The target was the UPF0145 protein BK127_41960, from an unclassified Paenibacillus. Its binding site consisted of an exposed beta strand and the helices, strands and loop beside it.

Target sequence: MIVTTTALVEGSPVKQYVGIATGEVIMAANVGRDILASFTDLVGGRSKAYETKLIEARDEAFKEMTQEASQMGANAIIGVDVNYEVVRQGMLMVAVSGTAVII

Starting minibinder, 74 residues: SEYLSLMYRDEDGRIVLSIDALARSIIRRVRDELRRTARFRVTRDGDTYTFRFPPGDYDGADAAIRAIERIAAQ

The predicted pose of the binder on its target:
Amino acid sequence: MIVTTTALVEGSPVKQYVGIATGEVIMAANVGRDILASFTDLVGGRSKAYETKLIEARDEAFKEMTQEASQMGANAIIGVDVNYEVVRQGMLMVAVSGTAVII
Amino acid sequence: SEYLSLMYRDEDGRIVLSIDALARSIIRRVRDELRRTARFRVTRDGDTYTFRFPPGDYDGADAAIRAIERIAAQ
Repeated sequence: MIVTTTALVEGSPVKQYVGIATGEVIMAANVGRDILASFTDLVGGRSKAYETKLIEARDEAFKEMTQEASQMGANAIIGVDVNYEVVRQGMLMVAVSGTAVII
Repeated sequence: SEYLSLMYRDEDGRIVLSIDALARSIIRRVRDELRRTARFRVTRDGDTYTFRFPPGDYDGADAAIRAIERIAAQ
């Protein structure tokens, strides 16, 4: 299945718009309250373990979205967007969305 | 005690809670506490423990998260 952030796949026009596909993963950590309080500082000094887990969360969110799109009969997802949101102290949501299509 | 966890839904709609824990005793305590109040399956792969709750059982998953937070804070 093709998954892209672009609005179209060049050379493969959309034949059918099937729907919206999404994936959500919540990442939580307990490594001390000061570190949990500073999820917004992940970019500036996060450890390798946090970086690796964040990548895993994103990959799982994409897997969920892709499975939903496949179940809807799509062969591509266009206009994919990835969002990272702090839900609360120590808890980060990775949310992905895209338009499931047949090309 | 340190841990990193992911919570998501699998392809069957089950709620999955995957935990990388530094201490097996914390996982054992969480499982023992939850055994009486929630239905779940737990599997282990290396240092990762995975709890699977029935589809739509957000109360069970929430209870698990709350238990982990409480026990890990001790």

Every structure and binding outcome here came from computation, not measurement.

The binder's first strand paired with target I26 and A28 through backbone hydrogen bonds. Binder L4, L6 and Y8, alternating along that strand, pointed toward the target's helical residues, while salt bridges flanked the pairing. Each variant was made from, and compared with, the best design so far, called the working design. All mutations were in the binder.

The first variant changed R to F at position 9, where the arginine formed salt bridges with target E24 and E64. The result was a large predicted loss, and no reliable binding pose emerged. An uncharged ring probably could not stand in for a positive group between acidic side chains.

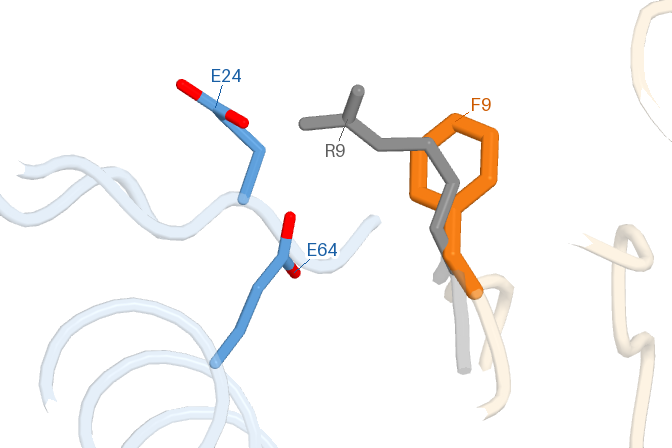
R to F at position 9 near target E24 and E64, with the old side chain gray, the new one orange and target residues blue. The close-ups each come from a single predicted structure, whose polar contacts are dashed; some don't hold up in repeat predictions, and the text doesn't count them.

Next came D to H at position 20. The aspartate paired with target K53 but also sat near the like-charged target E56. This mutation was expected to hurt, and the binder's placement became uncertain. The attraction to K53 apparently mattered more than any relief from repulsion.

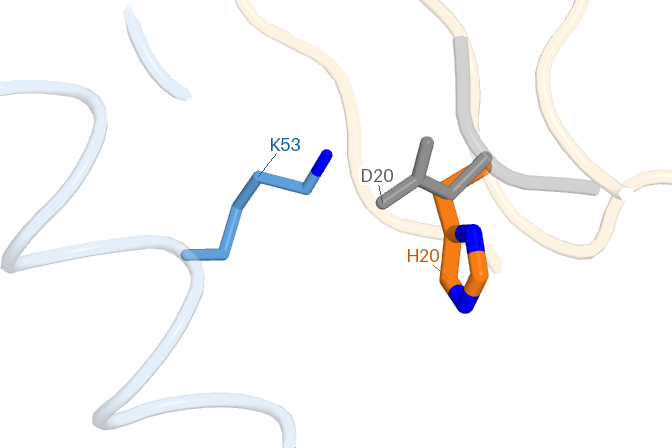
D to H at position 20, beside target K53.

R to P at position 9 again replaced the partner of target E24 and E64. It gave a predicted loss, with no dependable pose. Proline lacks both the charge and a backbone NH, so the missing salt bridges were a plausible cause, though the contacts did not explain why it cost less than phenylalanine.

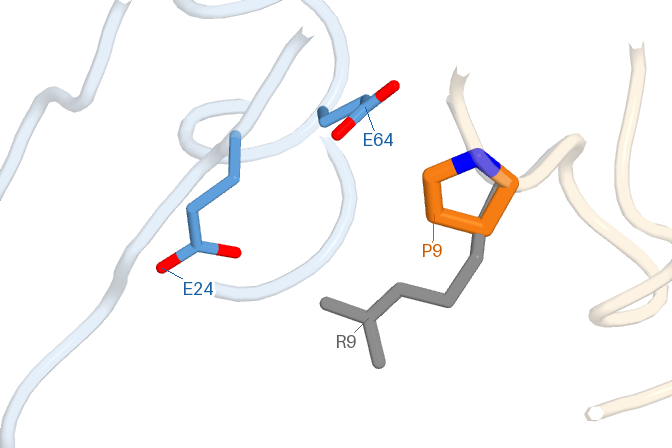
R to P at position 9, with target E24 and E64.

Another variant combined S to A at position 5 with I to L at position 65. The serine's backbone bonded to target A28, and the isoleucine, on the binder's second helix, grazed target R88. Together they brought a predicted gain and entered the working design. A5 kept the backbone bond, while L65 settled against target M91. That hydrophobic contact may have helped, but neither mutation was tested alone.

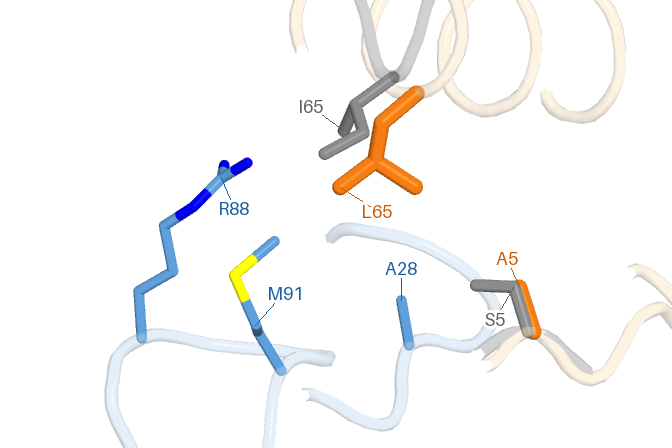
S to A at position 5 and I to L at position 65, with target A28, R88 and M91.

E to A at position 11 came with R to V at position 52. The loop glutamate lay against target Q67 and hydrogen-bonded to it; the arginine, on the fourth strand, had no lasting target contact. The pair was expected to help, and both were kept. A11 only brushed target Q67 and Q71, and V52 stayed off the interface, so the contacts left the gain unexplained.

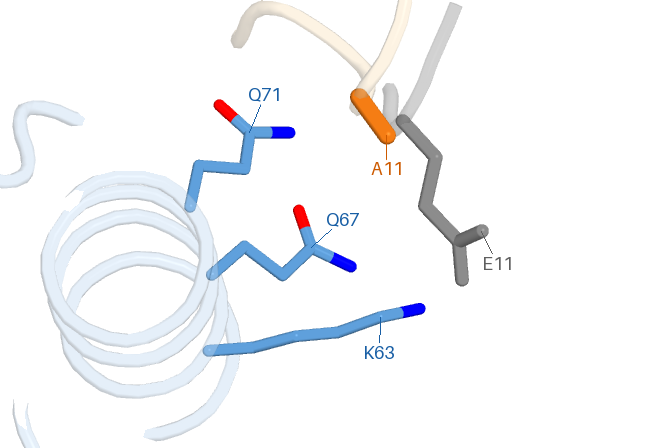
E to A at position 11, near target K63, Q67 and Q71.

The next mutations were E to D at position 2, whose glutamate now formed a salt bridge with target R46, and I to V at position 68, outside the interface. The prediction was essentially unchanged, so the working design stood. D2 rested against target N30, V31 and D34, binder Y3 gained contact with target A28, and binder R9 lost a backbone hydrogen bond to target E64. These shifts may have cancelled out.

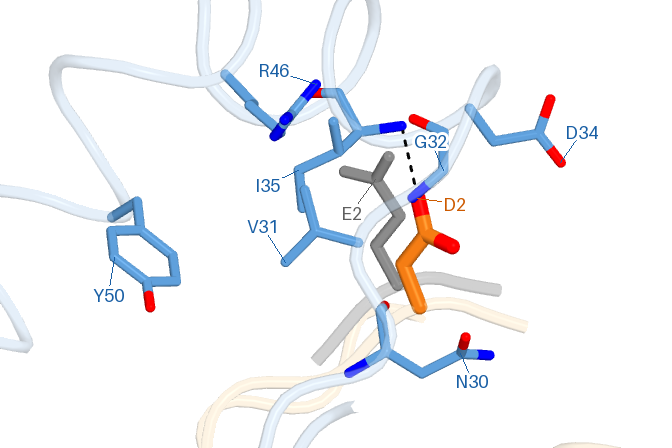
E to D at position 2, with target residues including N30, V31, D34 and R46.

E to Q at position 2 was paired with L to M at position 6. The glutamate bridged to target R46, and the leucine nestled among target V25, M27, K53, E56 and A57. A predicted loss followed. Q2 merely skimmed target N30 and V31, and M6 kept the leucine's neighbors except M27. Either the lost charge pair or a poorer fit of the unbranched methionine could have been responsible.

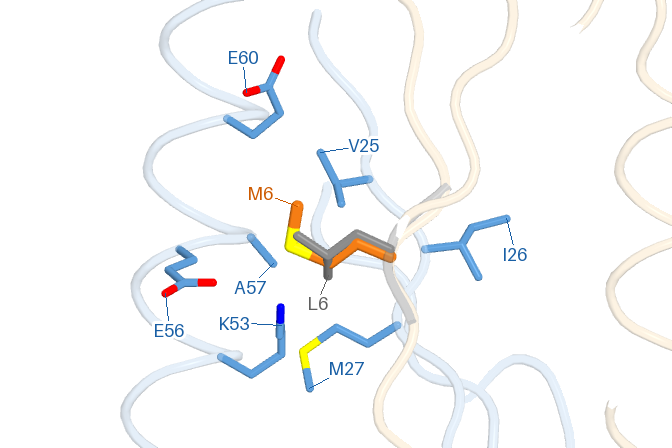
L to M at position 6, among target V25, M27, K53, E56 and A57.

R to A at position 24 shortened a first-helix residue with no regular target partner. It made no appreciable difference to the prediction and was not kept. The alanine also stayed clear of the target, suggesting that this position contributed little.

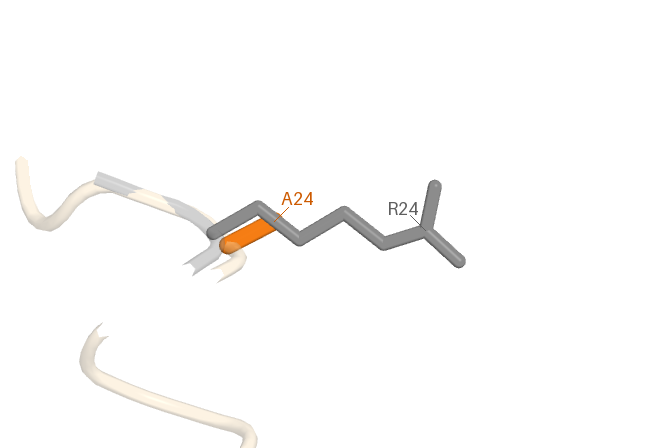
R to A at position 24, with no target residue near enough to show.

One variant carried S to Q at position 1, E to K at position 2, D to R at position 20 and L to K at position 65. On the target, the old residues respectively engaged N30 through a backbone hydrogen bond, R46 and K53 through salt bridges, and the A28 and M91 patch through packing. The predicted loss was large, and no convincing complex formed. Positive charges facing R46 and K53 probably repelled, and lysine likely suited the hydrophobic patch poorly, but the effects could not be separated.

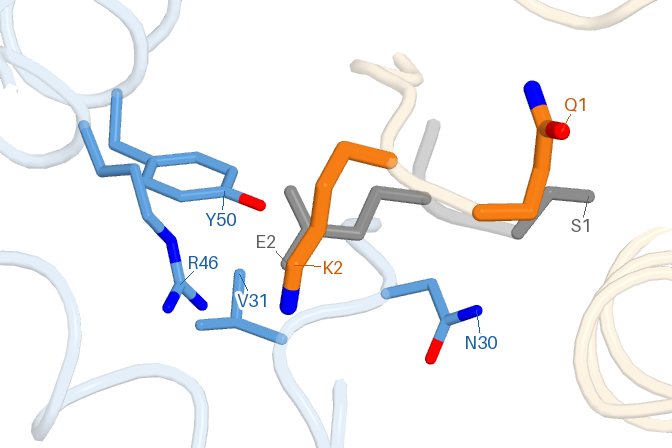
E to K at position 2 and S to Q at position 1, with target N30, V31, R46 and Y50.

E to Q at position 2 returned alongside Y to N at position 3. The glutamate paired with target R46, while the tyrosine lay over target A29 and N30 and shared a backbone bond with N30. This combination was expected to hurt. Q2 leaned on target Y50, N3 scarcely reached target A28 through N30, and binder R9 lost its backbone bond to target E64. Losing the broad aromatic surface or the negative charge may have loosened this end.

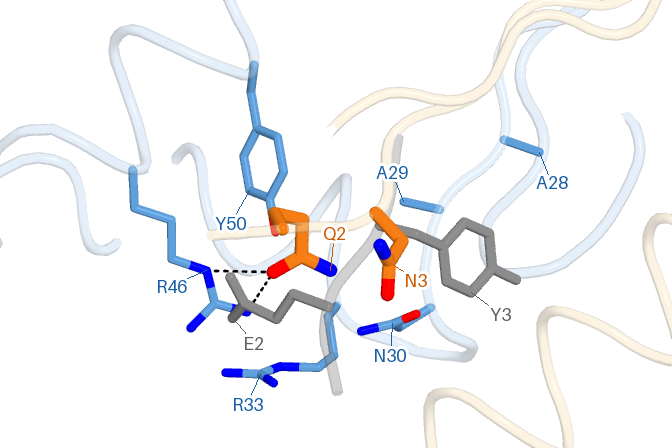
E to Q at position 2 and Y to N at position 3, near target A29, N30, R46 and Y50.

L to N at position 6, Y to H at position 8, A to S at position 11 and L to W at position 65 were tried together. The leucine at 6 filled the space beside target V25 and M27, the tyrosine touched target V25 and E60, the alanine grazed target Q67 and Q71, and the leucine at 65 met target A28 and M91. A large predicted loss resulted, without a trustworthy pose. Polar groups on the packing face, or crowding by tryptophan, were possible causes.

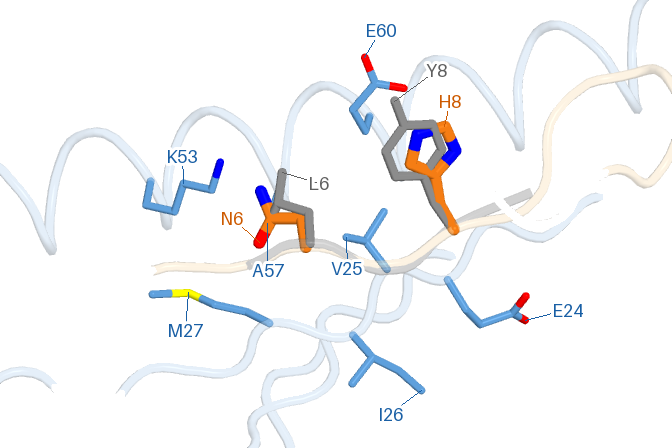
L to N at position 6 and Y to H at position 8, with target V25, M27, A57 and E60.

Then came E to D at position 2, A to Q at position 5, L to V at position 6 and E to K at position 69. The glutamates bridged to target R46 and R88, the alanine's backbone bonded to target A28, and the leucine sat between the target's strand and helix. The set was expected to hurt badly, and the binder could not be placed reliably. Lysine may have repelled R88, and valine may have underfilled the leucine's space, though no mutation was isolated.

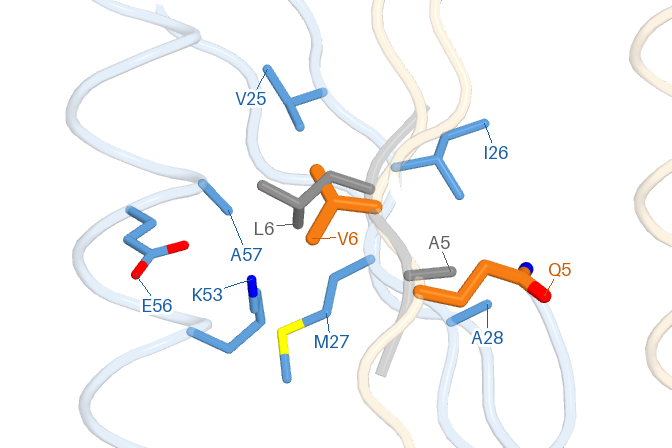
L to V at position 6 and A to Q at position 5, laid onto the earlier design's pose, with target V25, M27, A28 and K53.

A further variant made A to S at position 5, L to V at position 6, Y to F at position 8 and R to A at position 9. In order, these strand residues bonded to target A28, packed around target M27, touched target V25 and E60, and bridged to target E24 and E64. The predicted loss was again large, with no settled pose. Removing the arginine could have sufficed, judging by earlier variants, but the other mutations may have contributed.

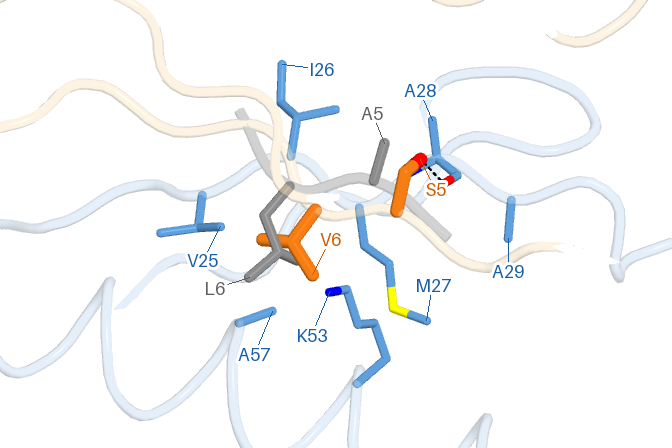
L to V at position 6 and A to S at position 5, near target V25, M27, A28 and A57.

R to I at position 9 removed the arginine that bridged target E24 and E64 and also lay against E64. It was expected to hurt severely, and the pose became unreliable. Isoleucine generally favors strands, so the result suggested that this position needed arginine's charge and reach.

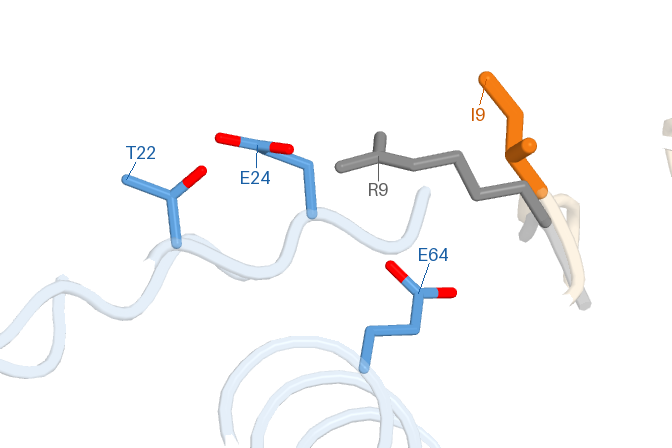
R to I at position 9, with target T22, E24 and E64.

D to F at position 62 altered a second-helix residue that had no persistent target contact. This produced a predicted gain and joined the working design. F62 packed against target I26 and M91; binder M7 regained packing with I26, while binder L65 lost contact with M91. The ring probably covered a hydrophobic patch that a short, charged aspartate could not use.

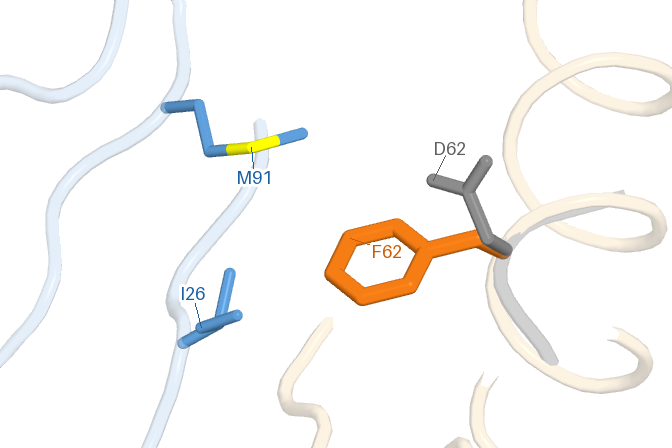
D to F at position 62, beside target I26 and M91.

The next variant combined E to D at position 2, M to L at position 7, I to V at position 19 and I to V at position 68. The glutamate paired with target R46, the methionine made backbone and packing contacts with target I26, and neither isoleucine steadily touched the target. The combination was expected to help, and all four were carried forward. D2 rested on target V31, L7 retained only the backbone bond, and the valines remained off the interface. These contacts did not account for the gain.

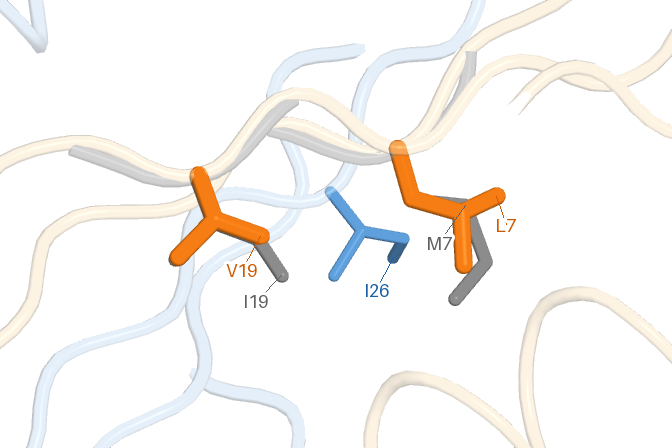
M to L at position 7 and I to V at position 19, with target I26.

A to I at position 5 was tried with A to L at position 72. The first alanine shared a backbone bond with target A28, and the second lightly touched target N30. The outcome was a large predicted loss. I5 kept the bond and packed against A28, but binder L65 lost its contact there, binder Y3 lost its backbone bond to N30, and L72 found no steady partner. The added bulk may have pushed neighboring contacts apart.

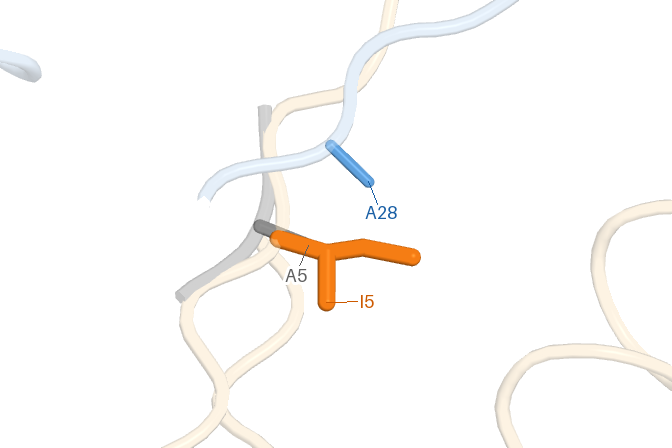
A to I at position 5, beside target A28.

The best design overall was therefore the working design carrying D2, A5, L7, A11, V19, V52, F62, L65 and V68. It represented a large predicted gain over the start, with a confidently modelled interface.

Final sequence: SDYLALLYRDADGRIVLSVDALARSIIRRVRDELRRTARFRVTRDGDTYTFVFPPGDYDGAFAALRAVERIAAQ

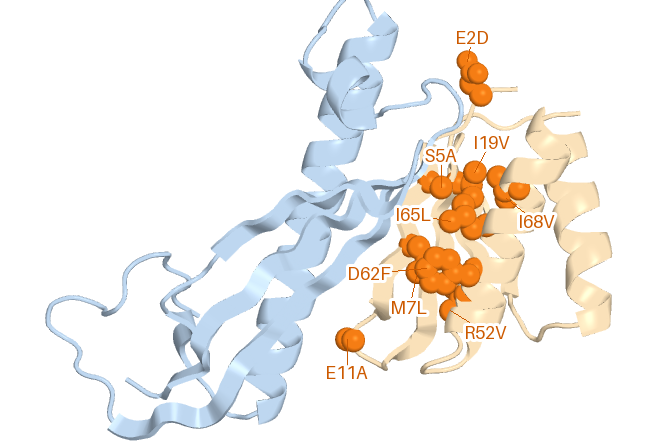
The whole final complex, with the target pale blue, the binder pale orange and side chains that differ from the start as orange spheres.

The predictions favored a binder strand whose backbone at positions 5 and 7 paired with target A28 and I26, supported by aromatic or leucine side chains at Y3, L4, L6 and Y8. Single mutations gave the clearest preferences: arginine at 9 for target E24 and E64, aspartate at 20 for target K53, and a hydrophobic ring at 62 for target I26 and M91. Combined mutations suggested, less firmly, an acidic residue at 2, a small one at 5, leucine at 6 and 65, and glutamate at 69 facing target R88. The predictions disfavored replacing R9 or D20, and also variants that put positive charges opposite the target's basic residues, made the packing face more polar, or added bulk at positions 5 and 72 together.